# Designing a minibinder against a glutaredoxin domain

The target is a glutaredoxin domain-containing protein from Verrucomicrobiota: MKPQRARLFIKPGCPWCLEAVEGLRLRGVDYEVLDVVADPVAMLEMQQLTGQSLAPCLEIDGKVLADFGAHELDVWWVQNGFD

The starting binder has 94 residues: SVRRMIIYLERDAAMFLAPDADEEMKQQARKRQLNILKDMVKAVKAGKASEAERQKAIRVLREVISRVRKAPGLTEQDRKVLEALEEALREVAQ

Predicted structure:
């Protein structure tokens, strides 16, 4: 299954954000990057979607993964059948 | 996979013990460590790890526990991670 509307909320310099970018690239997913430090509107949206302020957060087709590392992404990807 | 979880476990320990890492990064590393420990124990008990992977997990858990015990300036959050590491070792070694 190929996601159509992936959005990745990041903070610059965050090692898990860099890891998340690579994880999406390896999966072949088109995504939009939202920098929540540079853009207070993106921060607010991330907080509204997730109830918290830690990055990275990922939104795909209305499904949300908050504050994740590579392990959490691995589990979440399988759970949602995106492969 | 259990192999990938072992890799993440060791990496995240280095992160929350780093003296120069900011507290947000340490908090994230602790959370990821706890998630990995829970899932790794579950996978081992479900028979999803080879004996080689189980033995590697034991070795890595012992090493990480030693590093945490020896680290200066342990916070209460660090001690909670240490407790989880020790419990995971007991469960995996059974």
């Amino acid at each position: 299954m190929k996601p159509q509307r992936a959005r990745l909320f990041i903070k610059p310099g965050c090692p898990w954000c860099l890891e998340a970018v690579e994880g999406l690239r390896l999966r072949g997913v088109d995504y939009e990057v939202l920098d929540v430090v540079a853009d207070p509107v993106a921060m607010l949206e991330m907080q509204q979607l997730t109830g918290q302020s830690l990055a990275p957060c990922l939104e795909i087709d209305g499904k949300v993964l908050a504050d994740f590392g590579a392990h959490e992404l691995d589990v979440w990807w399988v759970q949602n059948g995106f492969d | 996979s259990v192999r990938r979880m072992i890799i993440y476990l060791e990496r995240d320990a280095a992160m929350f013990l780093a003296p120069d890492a900011d507290e947000e990064m340490k908090q994230q590393a602790r959370k990821r460590q706890l998630n990995i420990l829970k899932d790794m124990v579950k996978a081992v008990k479900a028979g999803k790890a080879s004996e080689a992977e189980r033995q590697k997990a034991i070795r890595v858990l012992r090493e990480v526990i030693s590093r945490v015990r020896k680290a200066p300036g342990l916070t209460e959050q660090d001690r909670k991670v240490l407790e989880a590491l020790e419990e995971a070792l007991r469960e995996v070694a059974q």

The site on the target combines helical residues, including P15, W16, E19 and A70 to D74, with loops at L54 to P56 and D67 to G69. The binder meets it with helices 1 and 2. All structures and binding effects here are computed, not measured. Each round makes several replacements in the baseline, the best design so far.

## The W16 face and its neighbouring loop

Round 1 assesses Y8N, Q28D and R32V; the binder is predicted to underperform the baseline badly. Binder Y8 lies against target A70 and H71 and hydrogen-bonds to D74. Binder Q28 and R32 both touch target W16 and bond to D67. The variant has no reliable docked structure, so any explanation rests on the old contacts. Plausibly the shorter side chains cannot reach, and aspartate at 28 repels D67.

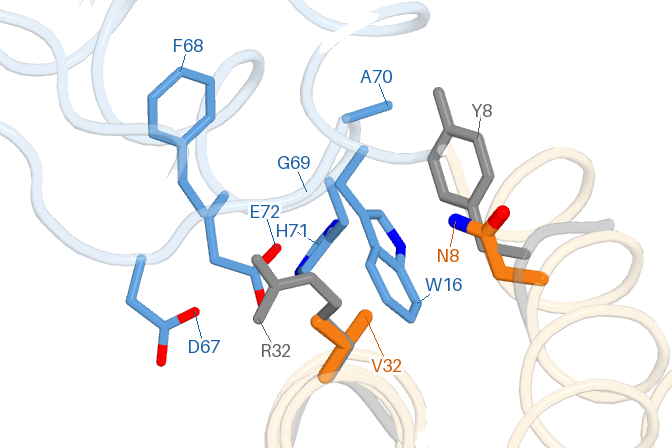
R32V and Y8N on the earlier pose near target W16, D67 and H71, with old side chains gray, new ones orange and target residues blue. In every panel, a dashed line is a polar contact in that particular model; a bond that most other predictions lack is treated as absent in the text.

As for R11Q and M15Y in round 2, the binder ends up with about the same predicted binding. On helix 1, glutamine trades the salt bridge to target E19 for a glancing contact, while tyrosine covers target P15 and W16 as methionine does. Binder R32 also loses its packing against D67. The E19 bridge seems dispensable in this pairing, and the baseline stays.

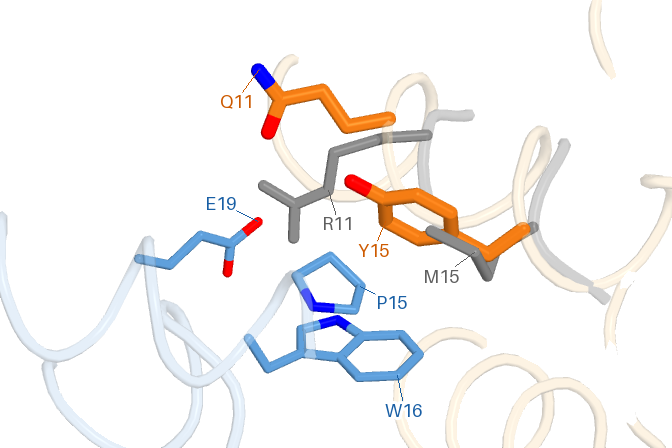
M15Y and R11Q beside target P15, W16 and E19.

With R32N and D39N in round 3, affinity will probably fall steeply, and no dependable pose emerges. Binder R32 on helix 2 ordinarily lies along target W16, F68 and G69, pairs with D67, and hydrogen-bonds to the backbone of D67 and F68. Asparagine is probably too short for this, though the simultaneous change at binder D39, a partner of target H71, may contribute.

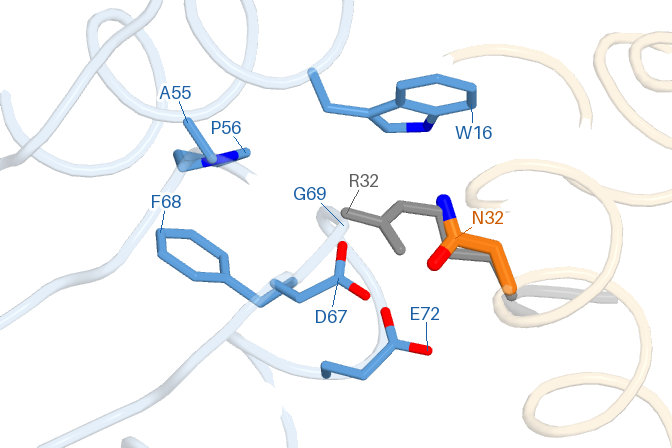
R32N on the earlier pose, near target W16, D67 and F68.

Versus the baseline, round 4's R11Y, D12F and A29W are predicted to bind far worse. Binder D12 only grazes target W16, and the small A29 sits against it. No placement is trustworthy, but two added rings may crowd W16, while tyrosine at 11 offers E19 no charge.

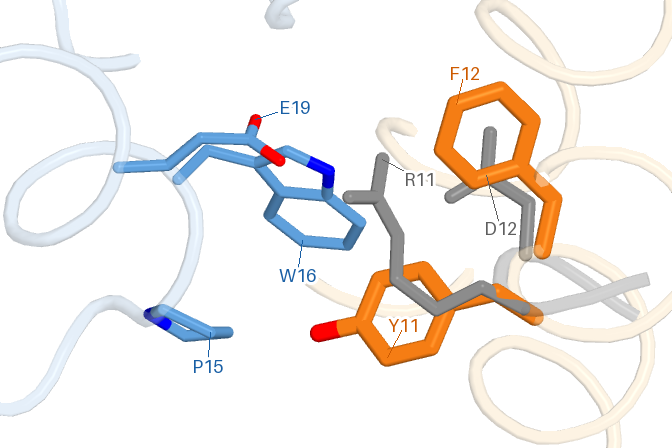
R11Y and D12F on the earlier pose, by target P15, W16 and E19.

## The polar rim and the centre of the site

For predicted binding, round 5's R4Q, E24Q and D39L are strongly detrimental. Binder R4 and E24 form salt bridges with target D74 and K11, respectively, and binder D39 hydrogen-bonds to H71. Glutamine removes the first two charges, and leucine's side chain cannot hydrogen-bond. The complex becomes uncertain, and the losses cannot be separated.

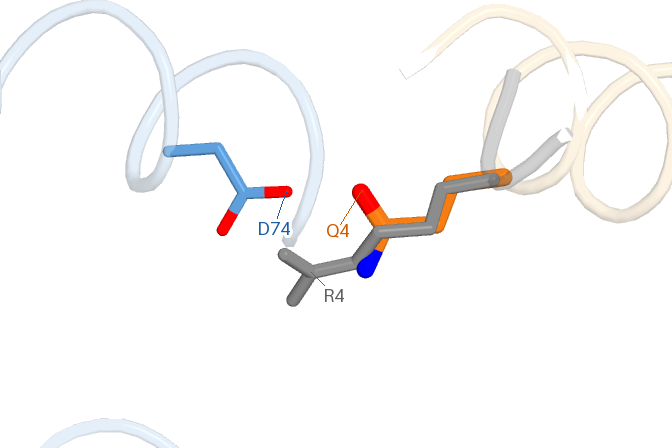
R4Q on the earlier pose, with target D74.

In round 6, R4Q, Q28M and R32S likely make a much looser binder, with no settled pose. Methionine cannot donate the hydrogen bonds that binder Q28 gives to target D67 and the A55 backbone. Serine lacks the reach and charge of R32, so the D67 loop probably loses two partners while D74 loses its salt bridge.

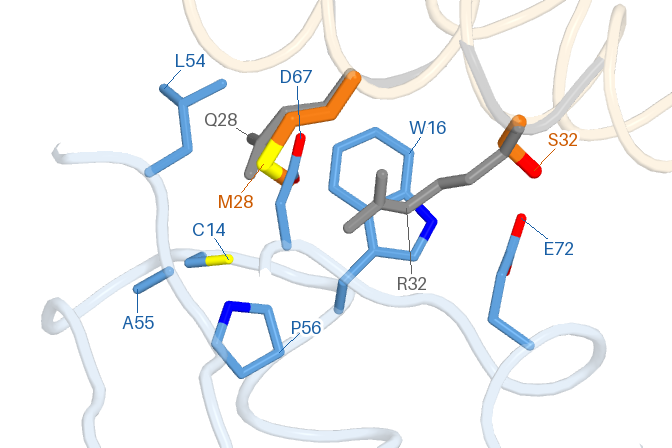
R32S and Q28M on the earlier pose, near target W16, A55 and D67.

Round 7 assesses E24F, N35K and I36Q; the modelled binder falls far short of the baseline. Along helix 2, E24 meets target K11 and L54, N35 hydrogen-bonds to E72, and I36 rests against H71. Lysine might seem suited to acidic E72, but no credible pose supports that idea. Making position 36 polar could cost a hydrophobic contact.

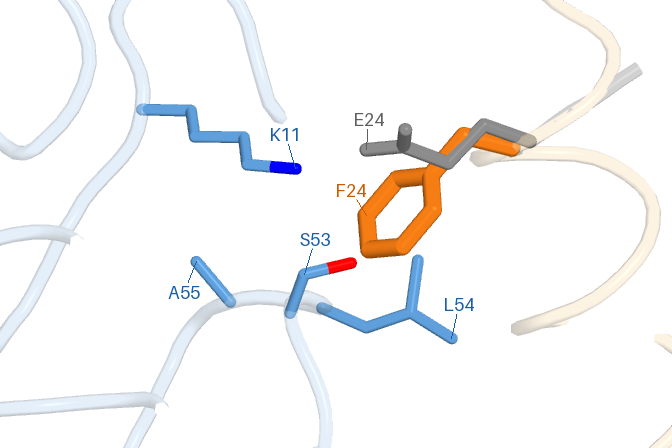
E24F on the earlier pose, beside target K11 and L54.

As for R4L, K31F and N35D in round 8, predicted binding ends up much worse, and the docking is unresolved. Binder R4 and K31 pair with target D74 and D67, and neither hydrophobic substitute can do so. Aspartate at 35 would also face E72. Together they likely make the binder a poorer match to this acidic surface.

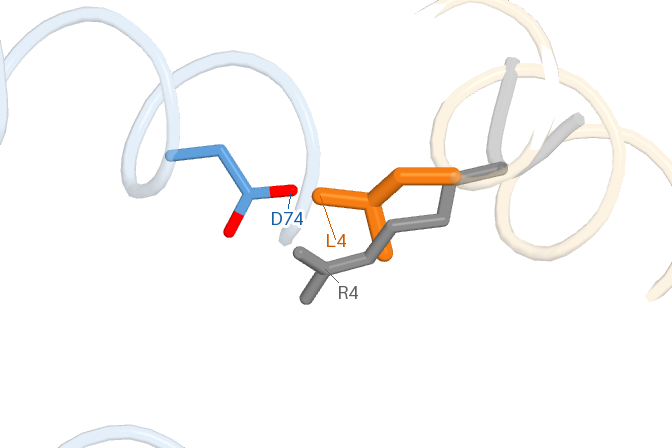
R4L on the earlier pose, with target D74.

With D12I and R32Q in round 9, affinity is expected to drop sharply, and the binder's position is unreliable. Glutamine can donate hydrogen bonds, but it is shorter than arginine and cannot form the salt bridge to target D67. Since binder D12 hardly meets the target, position 32 is the likelier cause, though it is not isolated.

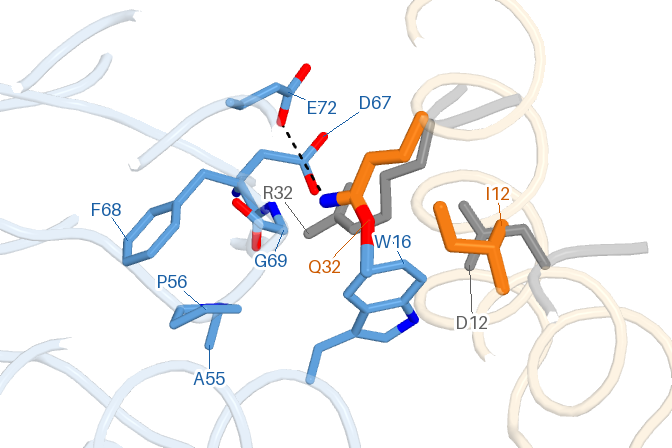
R32Q and D12I near target W16, D67 and F68.

## Where the helices meet W16 and H71

Versus the baseline, round 10's Y8I, R11T and A29I bind much more weakly in the prediction. Isoleucine at 8 lacks the ring that covers target A70 and H71 and the hydroxyl that reaches D74. Threonine at 11 gives up the E19 bridge, and isoleucine at 29 adds bulk beside W16. Without a convincing pose, no single replacement can be blamed.

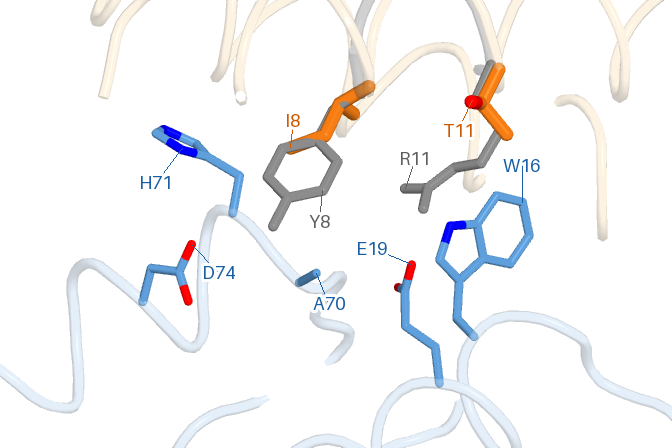
Y8I and R11T on the earlier pose, near target E19, H71 and D74.

For computed binding, round 11's M15Y, Q28N and N35Y are very harmful and leave the complex ill-defined. M15Y was tolerated in round 2, which points toward the other two. Asparagine at 28 may be too short to link target A55 and D67, and tyrosine at 35 may fit poorly beside E72.

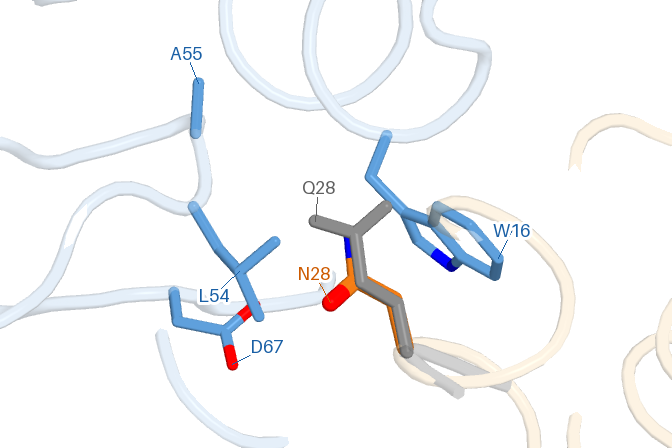
Q28N on the earlier pose, by target W16, A55 and D67.

Round 12's Y8T, R11N and M25I likely loosen binding greatly, and again no pose can be trusted. Threonine keeps a hydroxyl at 8, but probably too near the helix to reach target D74. Asparagine removes the charge facing E19, and branched isoleucine may not follow target P15 and W16 as flexible M25 does.

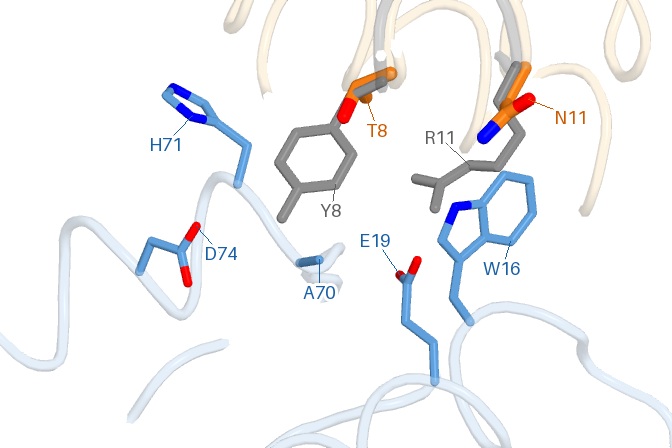
Y8T and R11N on the earlier pose, near target E19, H71 and D74.

Round 13 assesses R4K, M5T and Y8F; the binder is predicted to trail the baseline by far, with no clear docking. Binder R4 and Y8 both bond to target D74, while M5 and Y8 flank H71. Although lysine keeps the charge and phenylalanine the ring, the hydroxyl at 8 goes and position 5 shrinks. Modest changes to one patch may add up.

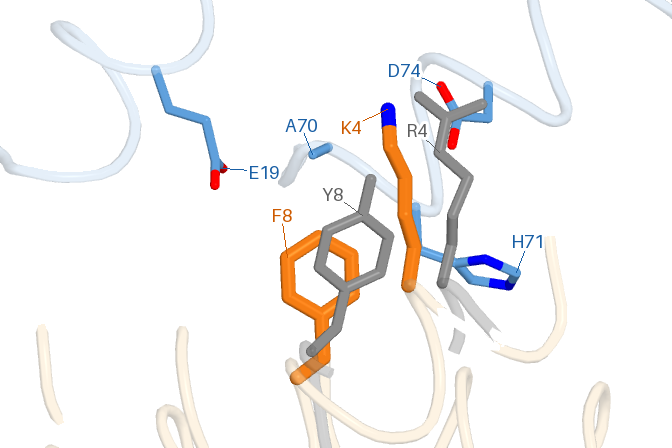
Y8F and R4K on the earlier pose, by target A70, H71 and D74.

## The acidic residues D67 and E19

As for R11Y, R32N and I36L in round 14, the binder ends up far weaker in the prediction, its placement uncertain. Leucine keeps position 36 hydrophobic beside target H71, but the arginines facing E19 and D67 both go. As in round 3, asparagine at 32 probably cannot hold the target's loop.

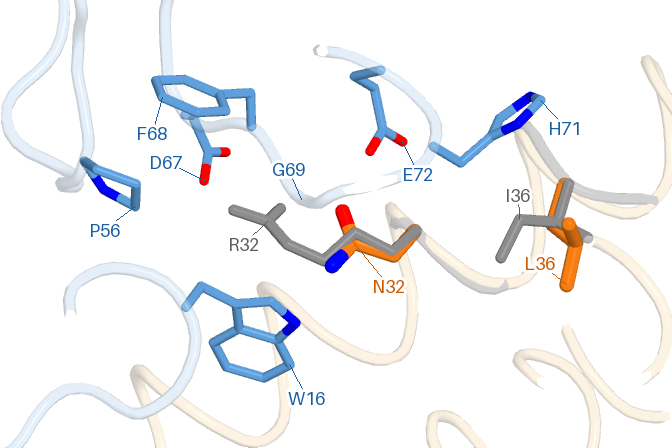
R32N and I36L on the earlier pose, near target W16, D67 and H71.

With I7V, D12N and Q28R in round 15, affinity will probably increase. Arginine at 28 keeps the contacts with target W16 and the A55 backbone, adds L54, and turns the hydrogen bond to D67 into a salt bridge. Binder position 7 makes no steady target contact, and 12 still only brushes W16, so R28 is the likeliest source of the gain, though it is not tested alone.

The predicted gain comes even though binder E24 loses target K11 and L54, and binder K31 loses D67. R28 may be taking over part of their work. All three replacements enter the baseline.

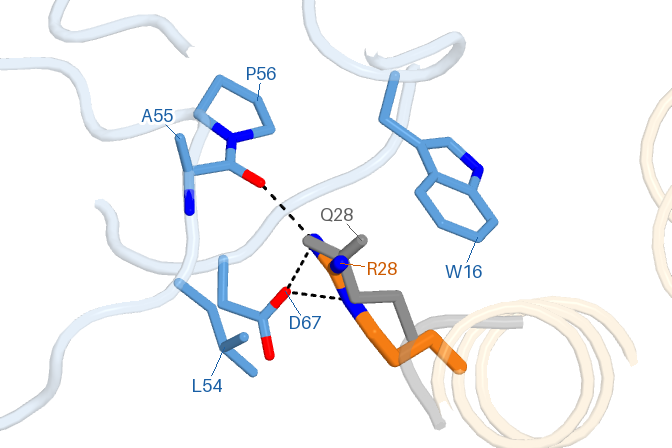
Q28R among target W16, L54, A55 and D67.

Versus this new baseline, round 16's E10R and R32K are predicted to bind worse. Binder position 10 has no lasting target contact either way. Lysine at 32 keeps the D67 salt bridge and most contacts, and adds target E72, but loses the hydrogen bond to the F68 backbone. This suggests that charge preserves the pose, while arginine's forked tip grips the loop more fully.

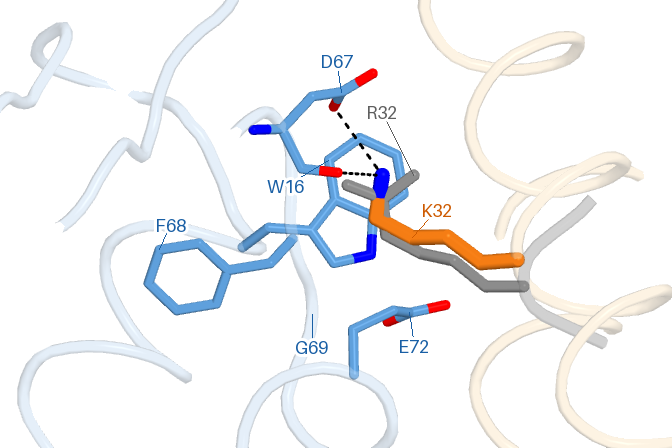
R32K beside target W16, D67, F68 and E72.

For predicted binding, round 17's R11V and R28I are severely detrimental, yielding no dependable complex. In this baseline, binder R11 bridges target E19 and E22. Valine cannot do that, and isoleucine at 28 can bond with neither D67 nor the A55 backbone. As with Q28M, hydrophobic bulk seems a poor substitute for a long hydrogen-bond donor.

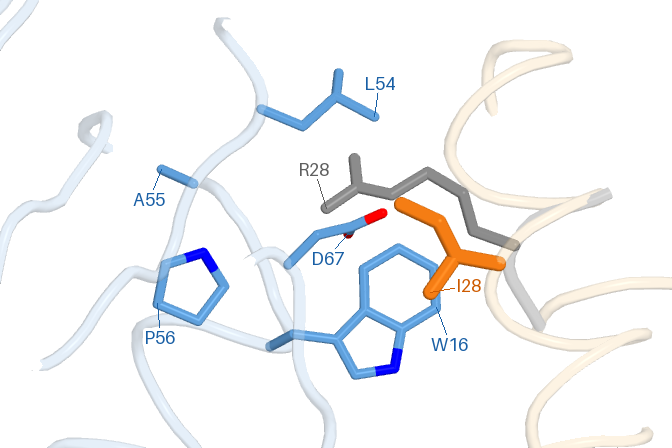
R28I on the earlier pose, near target W16, A55 and D67.

Round 18's R11K and A29I likely make a tighter binder than the baseline. Lysine keeps the salt bridge to target E19 but loses E22. Isoleucine touches W16 as alanine does, perhaps filling the space better, although the contacts alone do not explain the gain. A29I also appeared in round 10, so that loss may reflect its companions or the earlier background. Both replacements are kept.

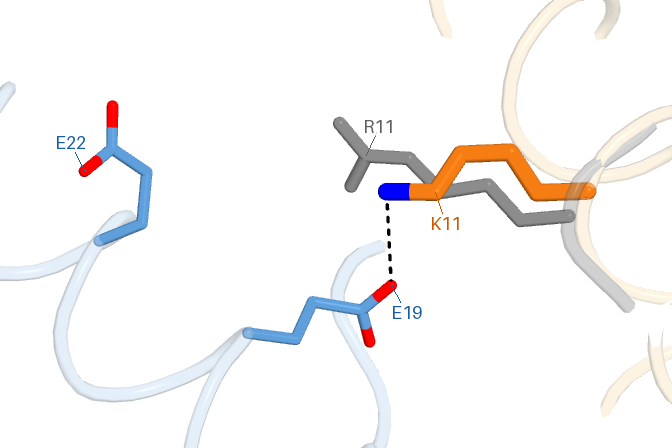
R11K with target E19 and E22.

## What the target wants

The best design carries I7V, R11K, D12N, Q28R and A29I. It has a confidently modelled interface and is predicted to bind far better than the start: SVRRMIVYLEKNAAMFLAPDADEEMKQRIRKRQLNILKDMVKAVKAGKASEAERQKAIRVLREVISRVRKAPGLTEQDRKVLEALEEALREVAQ

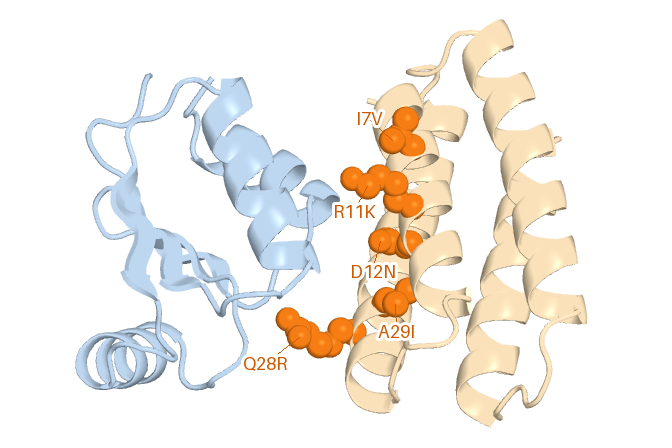
The final complex, with the target pale blue, the binder pale orange and the changed side chains as orange spheres.

The predictions favor arginine at binder positions 28 and 32, where long, positive side chains lie against target W16, pair with D67 and hydrogen-bond to loop backbone. Around target P15 and W16, they favor hydrophobic residues: M15, M25 and I29, with tyrosine tolerated at 15.

At the other end, the favored design surrounds target H71 with binder M5, Y8, I36 and D39. Binder Y8 and R4 bond to D74, although R4 also sits near the like-charged target R27, and binder N35 bonds to E72. Lysine at 11 suits target E19, though that bridge appears less essential.

The predictions argue against short or purely hydrophobic side chains at 28 and 32, losing the tyrosine at 8, crowding W16 with several large rings, and removing several polar partners at once. Since every round combines replacements, these preferences are inferences rather than isolated effects.